# Side-chain choices in a minibinder against LppE

The target is the probable lipoprotein LppE from Mycobacterium tuberculosis.

Target sequence: CGQAQTVPRKAARLTIDGVTHTTRPATCSQEHSYRTIDIRNHDSTVQAVVLLSGDRVIPQWVKIRNVDGFNGSFWHGGVGNARADRARNTYTVAGSAYGISSKKPNTVVSTDFNILAEC

Starting binder, the first parent sequence: SNYSAAEKAEMRNLQIRFVNIMSAMSDIHEKIIKKQDAEKEYKKAMREALKLIKKIKKAIKRGIYVKMLKEMLKKLKRAVKALKEFKKEMDN

Folding the sequences together gives this model.
Amino acid sequence: CGQAQTVPRKAARLTIDGVTHTTRPATCSQEHSYRTIDIRNHDSTVQAVVLLSGDRVIPQWVKIRNVDGFNGSFWHGGVGNARADRARNTYTVAGSAYGISSKKPNTVVSTDFNILAEC
Amino acid sequence: SNYSAAEKAEMRNLQIRFVNIMSAMSDIHEKIIKKQDAEKEYKKAMREALKLIKKIKKAIKRGIYVKMLKEMLKKLKRAVKALKEFKKEMDN
Repeated sequence: CGQAQTVPRKAARLTIDGVTHTTRPATCSQEHSYRTIDIRNHDSTVQAVVLLSGDRVIPQWVKIRNVDGFNGSFWHGGVGNARADRARNTYTVAGSAYGISSKKPNTVVSTDFNILAEC
Repeated sequence: SNYSAAEKAEMRNLQIRFVNIMSAMSDIHEKIIKKQDAEKEYKKAMREALKLIKKIKKAIKRGIYVKMLKEMLKKLKRAVKALKEFKKEMDN
């Protein structure tokens, strides 16, 4: 078995507002220089997109949907902030997202995130 | 808080509109990268952003949540500029 195709990629980790979720492995795709990292955990989704420019990994957006009731985003052009790094096929995307929690649906909050995923 | 219930509701409405516009803009950015048609969504998001800019400026003049709204306005203007630049870059 030369390809070792039966060995799954490692679980993804999502830390949102200090709460860590270990999820199924990310689904990754590539469009030109943009790497998309999709993570699904039950009814929750997190999508991170980074621009790969030589050795640089430039975060473009993070969309957080229904993680402990939080819906928010980082978007390079507008809201939040992020840093991204890559070591071989492992990506780390960390920063803060602007959004709304179902626990306080009338208040916009800035919420920290840390995403660790293999592609 | 020294703001009336109506003023608090206005602030909440502005914040929700802001978050929804930012979400729409990131979705438009994704479609642009994927070479998908987003012209209708783009025009709508820009119209809503300009309407929101106007509403925020009026609220600031009335002294409602001035510090928070000035920050929101700055982010919103930056977002409008960024999306225009992304669209122009990919159209060329």

All structures here, and each mutation's effect on binding, are computed rather than measured.

## 1. Binder position 33

Phenylalanine in place of Ile33, on helix 1, is predicted to impair binding. Both side chains touch the target's Tyr34 and Trp61, but the binder shifts and its Ile16 loses target Ile100. The larger ring may fit only by displacing the helix.

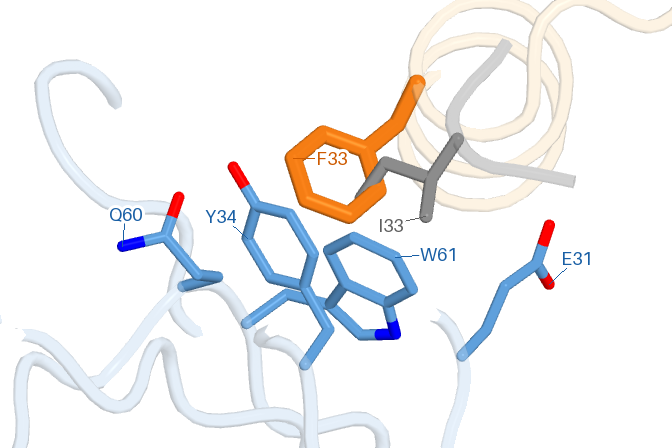
Phenylalanine (orange) in place of Ile33 (gray), with target Glu31, Tyr34, Gln60 and Trp61 (blue). In every panel, a dashed line is a polar contact in that particular model; some don't hold up in repeat predictions, and the text doesn't count them.

## 2. Binder position 12

With leucine in place of Arg12, on helix 1, predicted affinity falls. Leucine keeps the contact with target Asn106 and adds Thr107. Farther along, however, binder Glu30 loses its salt bridge to target Lys63, one of several losses that may outweigh the gains.

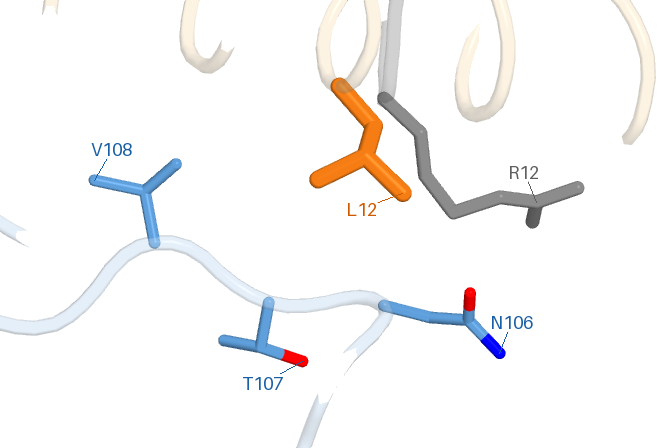
Leucine in place of Arg12, with target Asn106, Thr107 and Val108.

## 3. Binder position 75

Histidine in place of Lys75, on helix 3, is predicted to impair binding severely. Lysine grazes the target's Gly78 and Tyr98, whereas histidine presses against Val79 and Tyr98. The binder moves and its Phe18 loses target Val79, suggesting that the ring competes with existing packing.

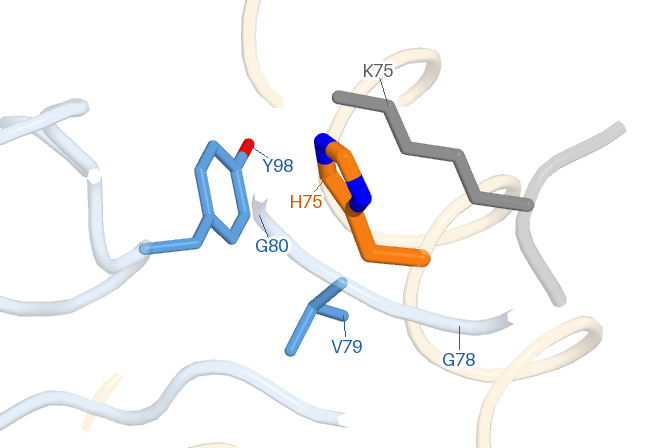
Histidine in place of Lys75, with target Gly78, Val79 and Tyr98.

## 4. Binder position 79

The design with leucine in place of Ala79, on helix 3, is expected to be a weaker binder. Alanine only brushes the target's Trp75, Gly77 and Gly78, while leucine rests against Trp75 and Val79. The cost probably lies in an accompanying shift, which strips contacts from binder Gln15, Ile16 and Phe18.

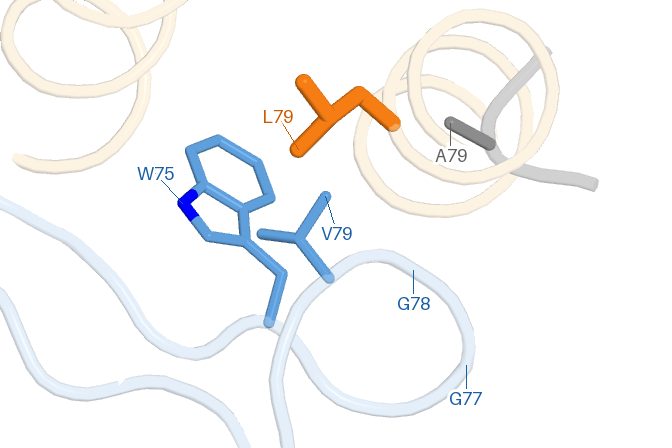
Leucine in place of Ala79, with target Trp75, Gly77, Gly78 and Val79.

## 5. Binder position 75

With threonine in place of Lys75, predicted affinity falls sharply. Threonine sits against target Gly78 and Val79, making firmer contact than lysine, but binder Val19, Met22 and Met25 each lose a partner. Together with design 3, this suggests that lysine's flexibility or charge suits the position.

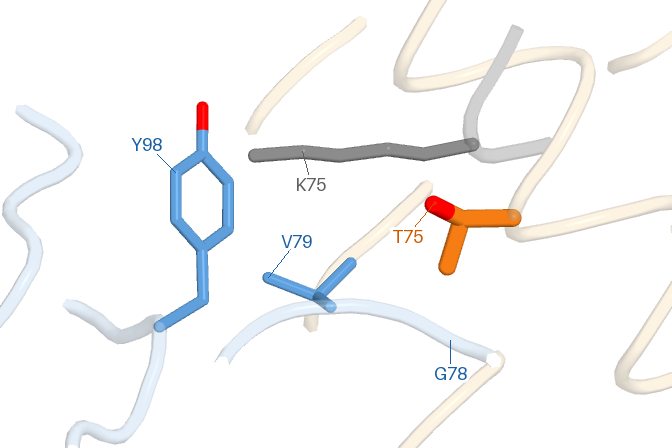
Threonine in place of Lys75, with target Gly78, Val79 and Tyr98.

## 6. Binder positions 18, 30 and 71

Methionine in place of Phe18, leucine in place of Glu30 and aspartate in place of Glu71 are together predicted to impair binding. On helix 1, methionine keeps target Tyr98 but loses Val79. Leucine keeps target Trp61 but cannot reproduce glutamate's hydrogen bond to Gln47 or salt bridge to Lys63. Aspartate, on helix 3, scarcely reaches target Tyr98, and the binder shifts. No single mutation can be blamed.

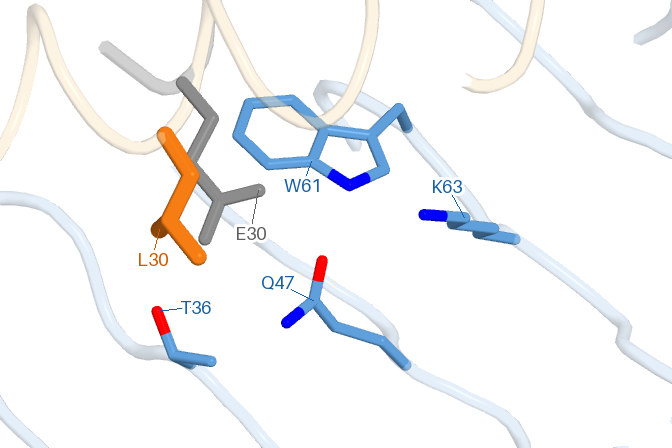
Leucine in place of Glu30, with target Gln47, Trp61 and Lys63.

## 7. Binder positions 27, 30 and 79

With tyrosine in place of Asp27, threonine in place of Glu30 and glutamate in place of Ala79, the design is expected to be a far weaker binder. Its placement is too uncertain for contacts to explain why. One possible cause is the removal of both helix 1 carboxylates that pair with target Lys63.

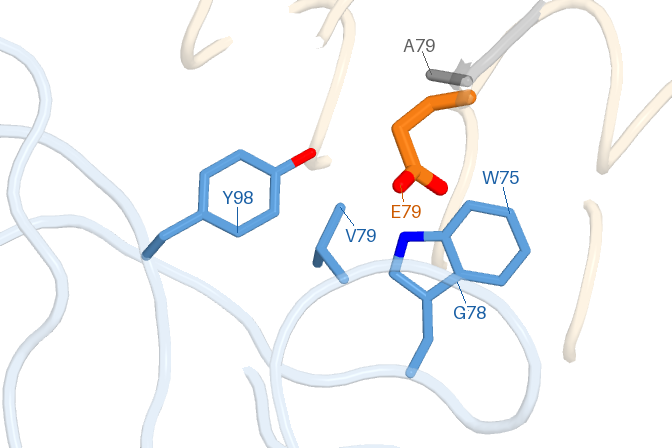
Glutamate in place of Ala79, with the parent overlaid on the new pose, and target Trp75, Gly78, Val79 and Tyr98.

## 8. Binder position 34

Tyrosine in place of Lys34, on helix 1, leaves predicted affinity about the same. Lysine skims target Glu31, while tyrosine lies against it and hydrogen bonds to target Ser29 and Thr36. Such bonds replace bonds to water, so their net value may be small. The mutation is not kept.

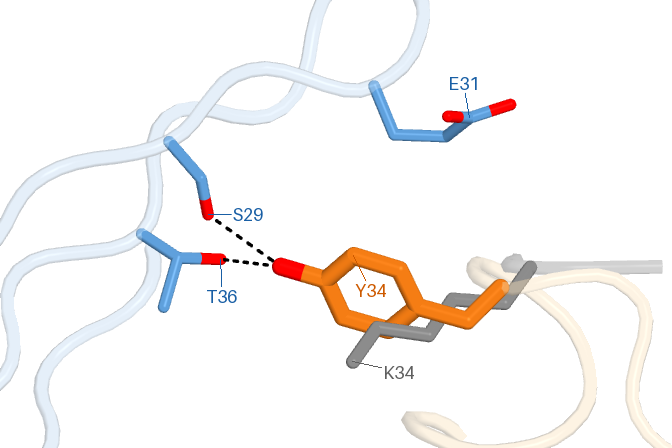
Tyrosine in place of Lys34, with target Ser29, Glu31 and Thr36.

## 9. Binder position 19

Tyrosine in place of Val19, on helix 1, is predicted to preserve binding. The ring trades valine's contact with target Val108 for Tyr98, Gly99 and Ile100. Binder Ile16 meanwhile loses target Ile100, so gains and losses may cancel. The parent sequence stays.

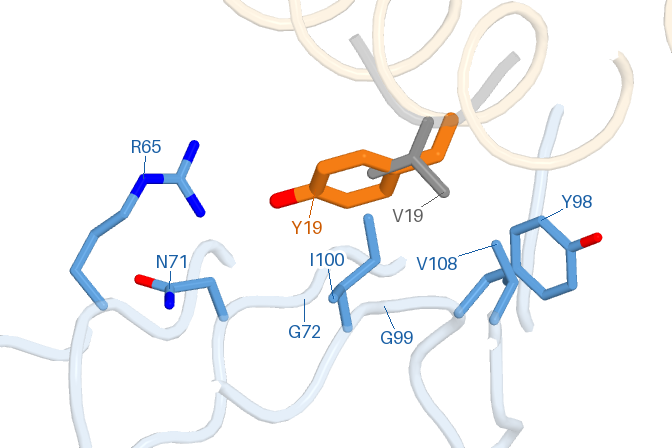
Tyrosine in place of Val19, with target Tyr98, Gly99, Ile100 and Val108.

## 10. Binder position 29

With phenylalanine in place of His29, on helix 1, predicted affinity holds roughly steady. Both rings contact the target's Trp61 and Trp75, but only histidine hydrogen bonds to Trp75. Ring packing may therefore matter more than that bond. Histidine is retained.

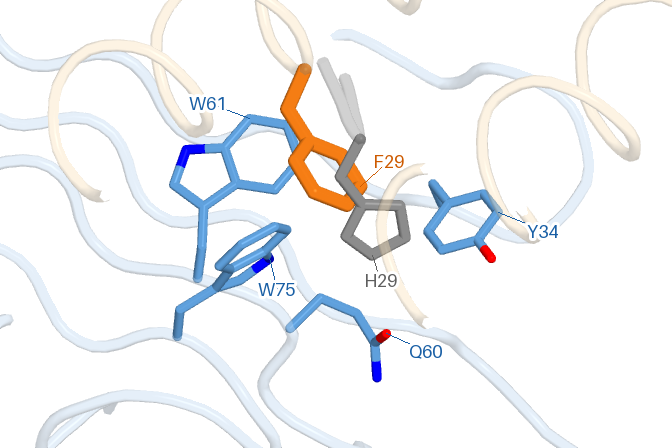
Phenylalanine in place of His29, with target Tyr34, Trp61 and Trp75.

## 11. Binder positions 15, 22 and 30

Tryptophan in place of Gln15, isoleucine in place of Met22 and valine in place of Glu30, all on helix 1, are predicted to impair binding. Tryptophan keeps target Val108 and adds Tyr98, while isoleucine leaves target Gly78 and Val79 for Trp75. Valine touches target Gln47 and Trp61 without glutamate's polar bonds. Their effects cannot be separated, and the starting binder remains the parent sequence.

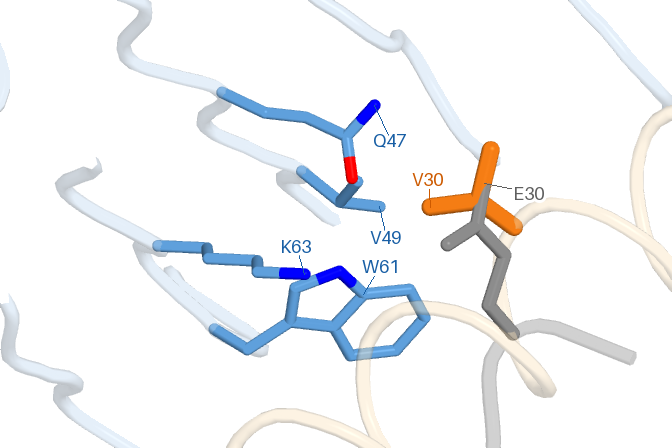
Valine in place of Glu30, with target Gln47, Val49, Trp61 and Lys63.

## 12. Binder positions 15, 30 and 71

Isoleucine in place of Gln15, leucine in place of Glu30 and aspartate in place of Glu71 are together predicted to improve binding greatly. Where glutamine meets only target Val108, isoleucine nestles against Ile100, Asn106, Thr107 and Val108. Leucine keeps only target Trp61, and aspartate hydrogen bonds to target Tyr98, whereas Glu71 has no lasting contact. Binder Lys8, Met11 and Arg12 also gain contacts on the target loop around Asn106.

Design 6 shares the leucine and aspartate, which suggests that the compact, nonpolar isoleucine matters. That design also replaces binder Phe18, however, so the comparison isolates nothing. All three mutations enter the parent sequence.

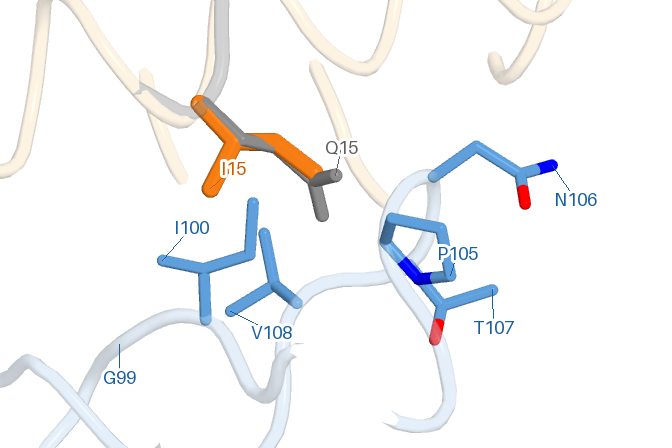
Isoleucine in place of Gln15, with the parent overlaid on the new pose, and target Ile100, Asn106, Thr107 and Val108.

## 13. Binder position 33

With asparagine in place of Ile33, predicted affinity falls steeply. Asparagine keeps target Tyr34 but loses Trp61, and a polar amide probably covers these aromatic rings poorly. Given the result with phenylalanine, shape seems to count here as well as hydrophobicity. Isoleucine stays.

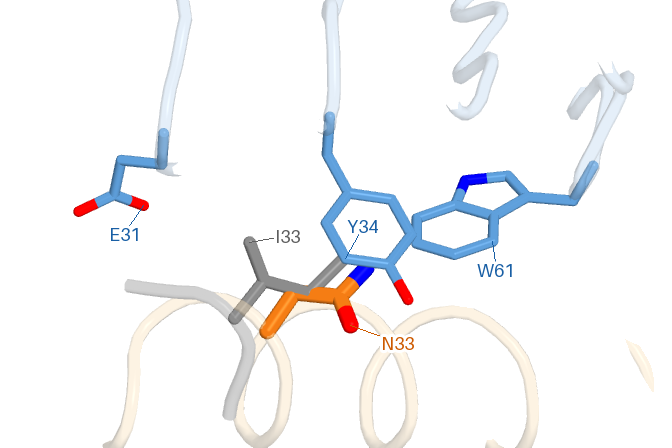
Asparagine in place of Ile33, with target Glu31, Tyr34 and Trp61.

## 14. Binder position 79

With leucine in place of Ala79 in the current parent sequence, the design is expected to be a stronger binder. Alanine has no stable contact here, while leucine reaches target Trp75 and Val79, as in design 4. This time the binder neither shifts nor loses contacts, and its Met22 gains target Ser73 and Tyr98. The mutations of design 12 may seat the binder so that leucine fits: a side chain's value depends on its background. Leucine is carried forward.

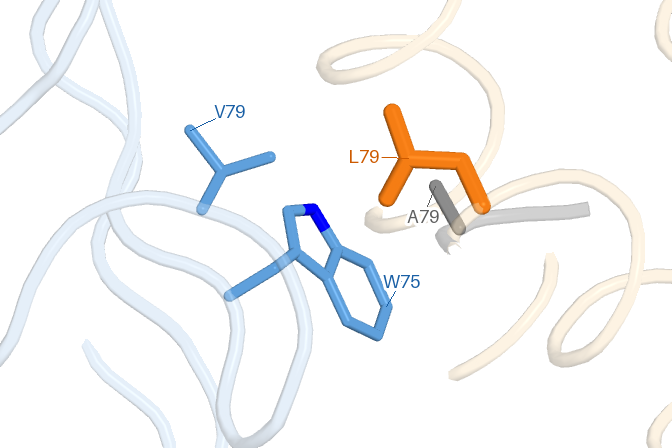
Leucine in place of Ala79, with target Trp75 and Val79.

## 15. Binder positions 20, 26 and 89

Arginine in place of Asn20, glutamine in place of Ser26 and methionine in place of Glu89 leave predicted affinity essentially unchanged. Positions 20 and 89 make no consistent contact before or after. On helix 1, glutamine keeps serine's contact with target Trp61, adds Lys63 and Trp75, and hydrogen bonds to Ser73. Losses at binder Val19 and Met22 may offset this. None of the mutations is kept.

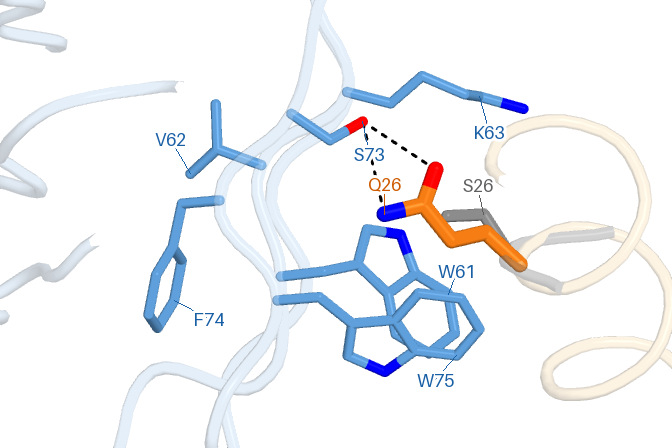
Glutamine in place of Ser26, with target Trp61, Lys63, Ser73 and Trp75.

## 16. Binder position 82

With isoleucine in place of Ala82, on helix 3, predicted affinity rises. Alanine has no dependable contact in the parent sequence, whereas isoleucine reaches target Trp75 and probably buries more of its ring. Binder Met72 also gains target Tyr98 and Val108, although binder Met22 loses that tyrosine. The mutation is kept.

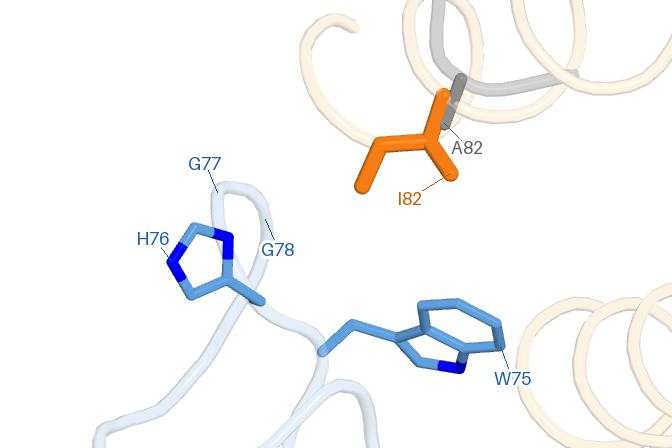
Isoleucine in place of Ala82, with target Trp75, His76, Gly77 and Gly78.

## What the predictions favor against LppE

Design 16 ranks highest and is expected to be a far stronger binder than the start. It carries isoleucine in place of Gln15 and Ala82, leucine in place of Glu30 and Ala79, and aspartate in place of Glu71.

Final sequence: SNYSAAEKAEMRNLIIRFVNIMSAMSDIHLKIIKKQDAEKEYKKAMREALKLIKKIKKAIKRGIYVKMLKDMLKKLKRLVKILKEFKKEMDN

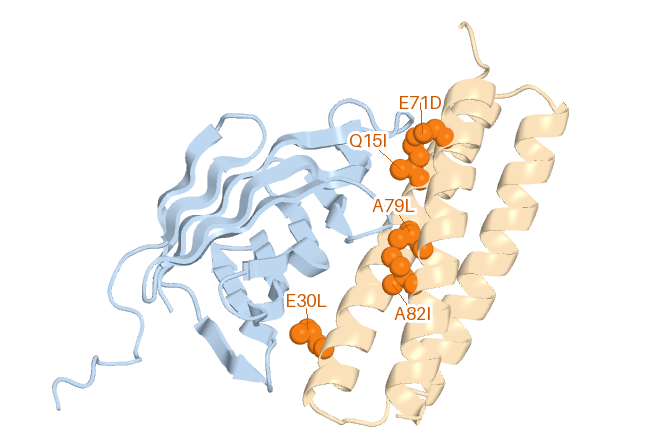
The final complex, with the target pale blue, the binder pale orange and side chains that differ from the start as orange spheres.

The predictions favor nonpolar cover for target Trp75, supplied by binder Met22 and Met25 on helix 1 and Leu79, Ile82 and Phe86 on helix 3. Leucine at 79 helps only once the mutations of design 12 are present. At a second patch, binder Ile15 meets target Ile100 and the loop from Asn106 to Val108, while binder Phe18 covers target Val79 and Tyr98.

Near target Tyr34 and Trp61, the favored binder keeps isoleucine at 33 and a ring at 29, where histidine and phenylalanine fare alike. Its Asp27 pairs with target Lys63, and position 30 accepts leucine in some combinations.

The predictions argue against phenylalanine or asparagine at binder position 33, histidine or threonine at 75, leucine at 12 and, more tentatively, removing both acidic partners of target Lys63. Extra contacts alone are a poor guide, since they seem to help most when the rest of the interface is largely preserved.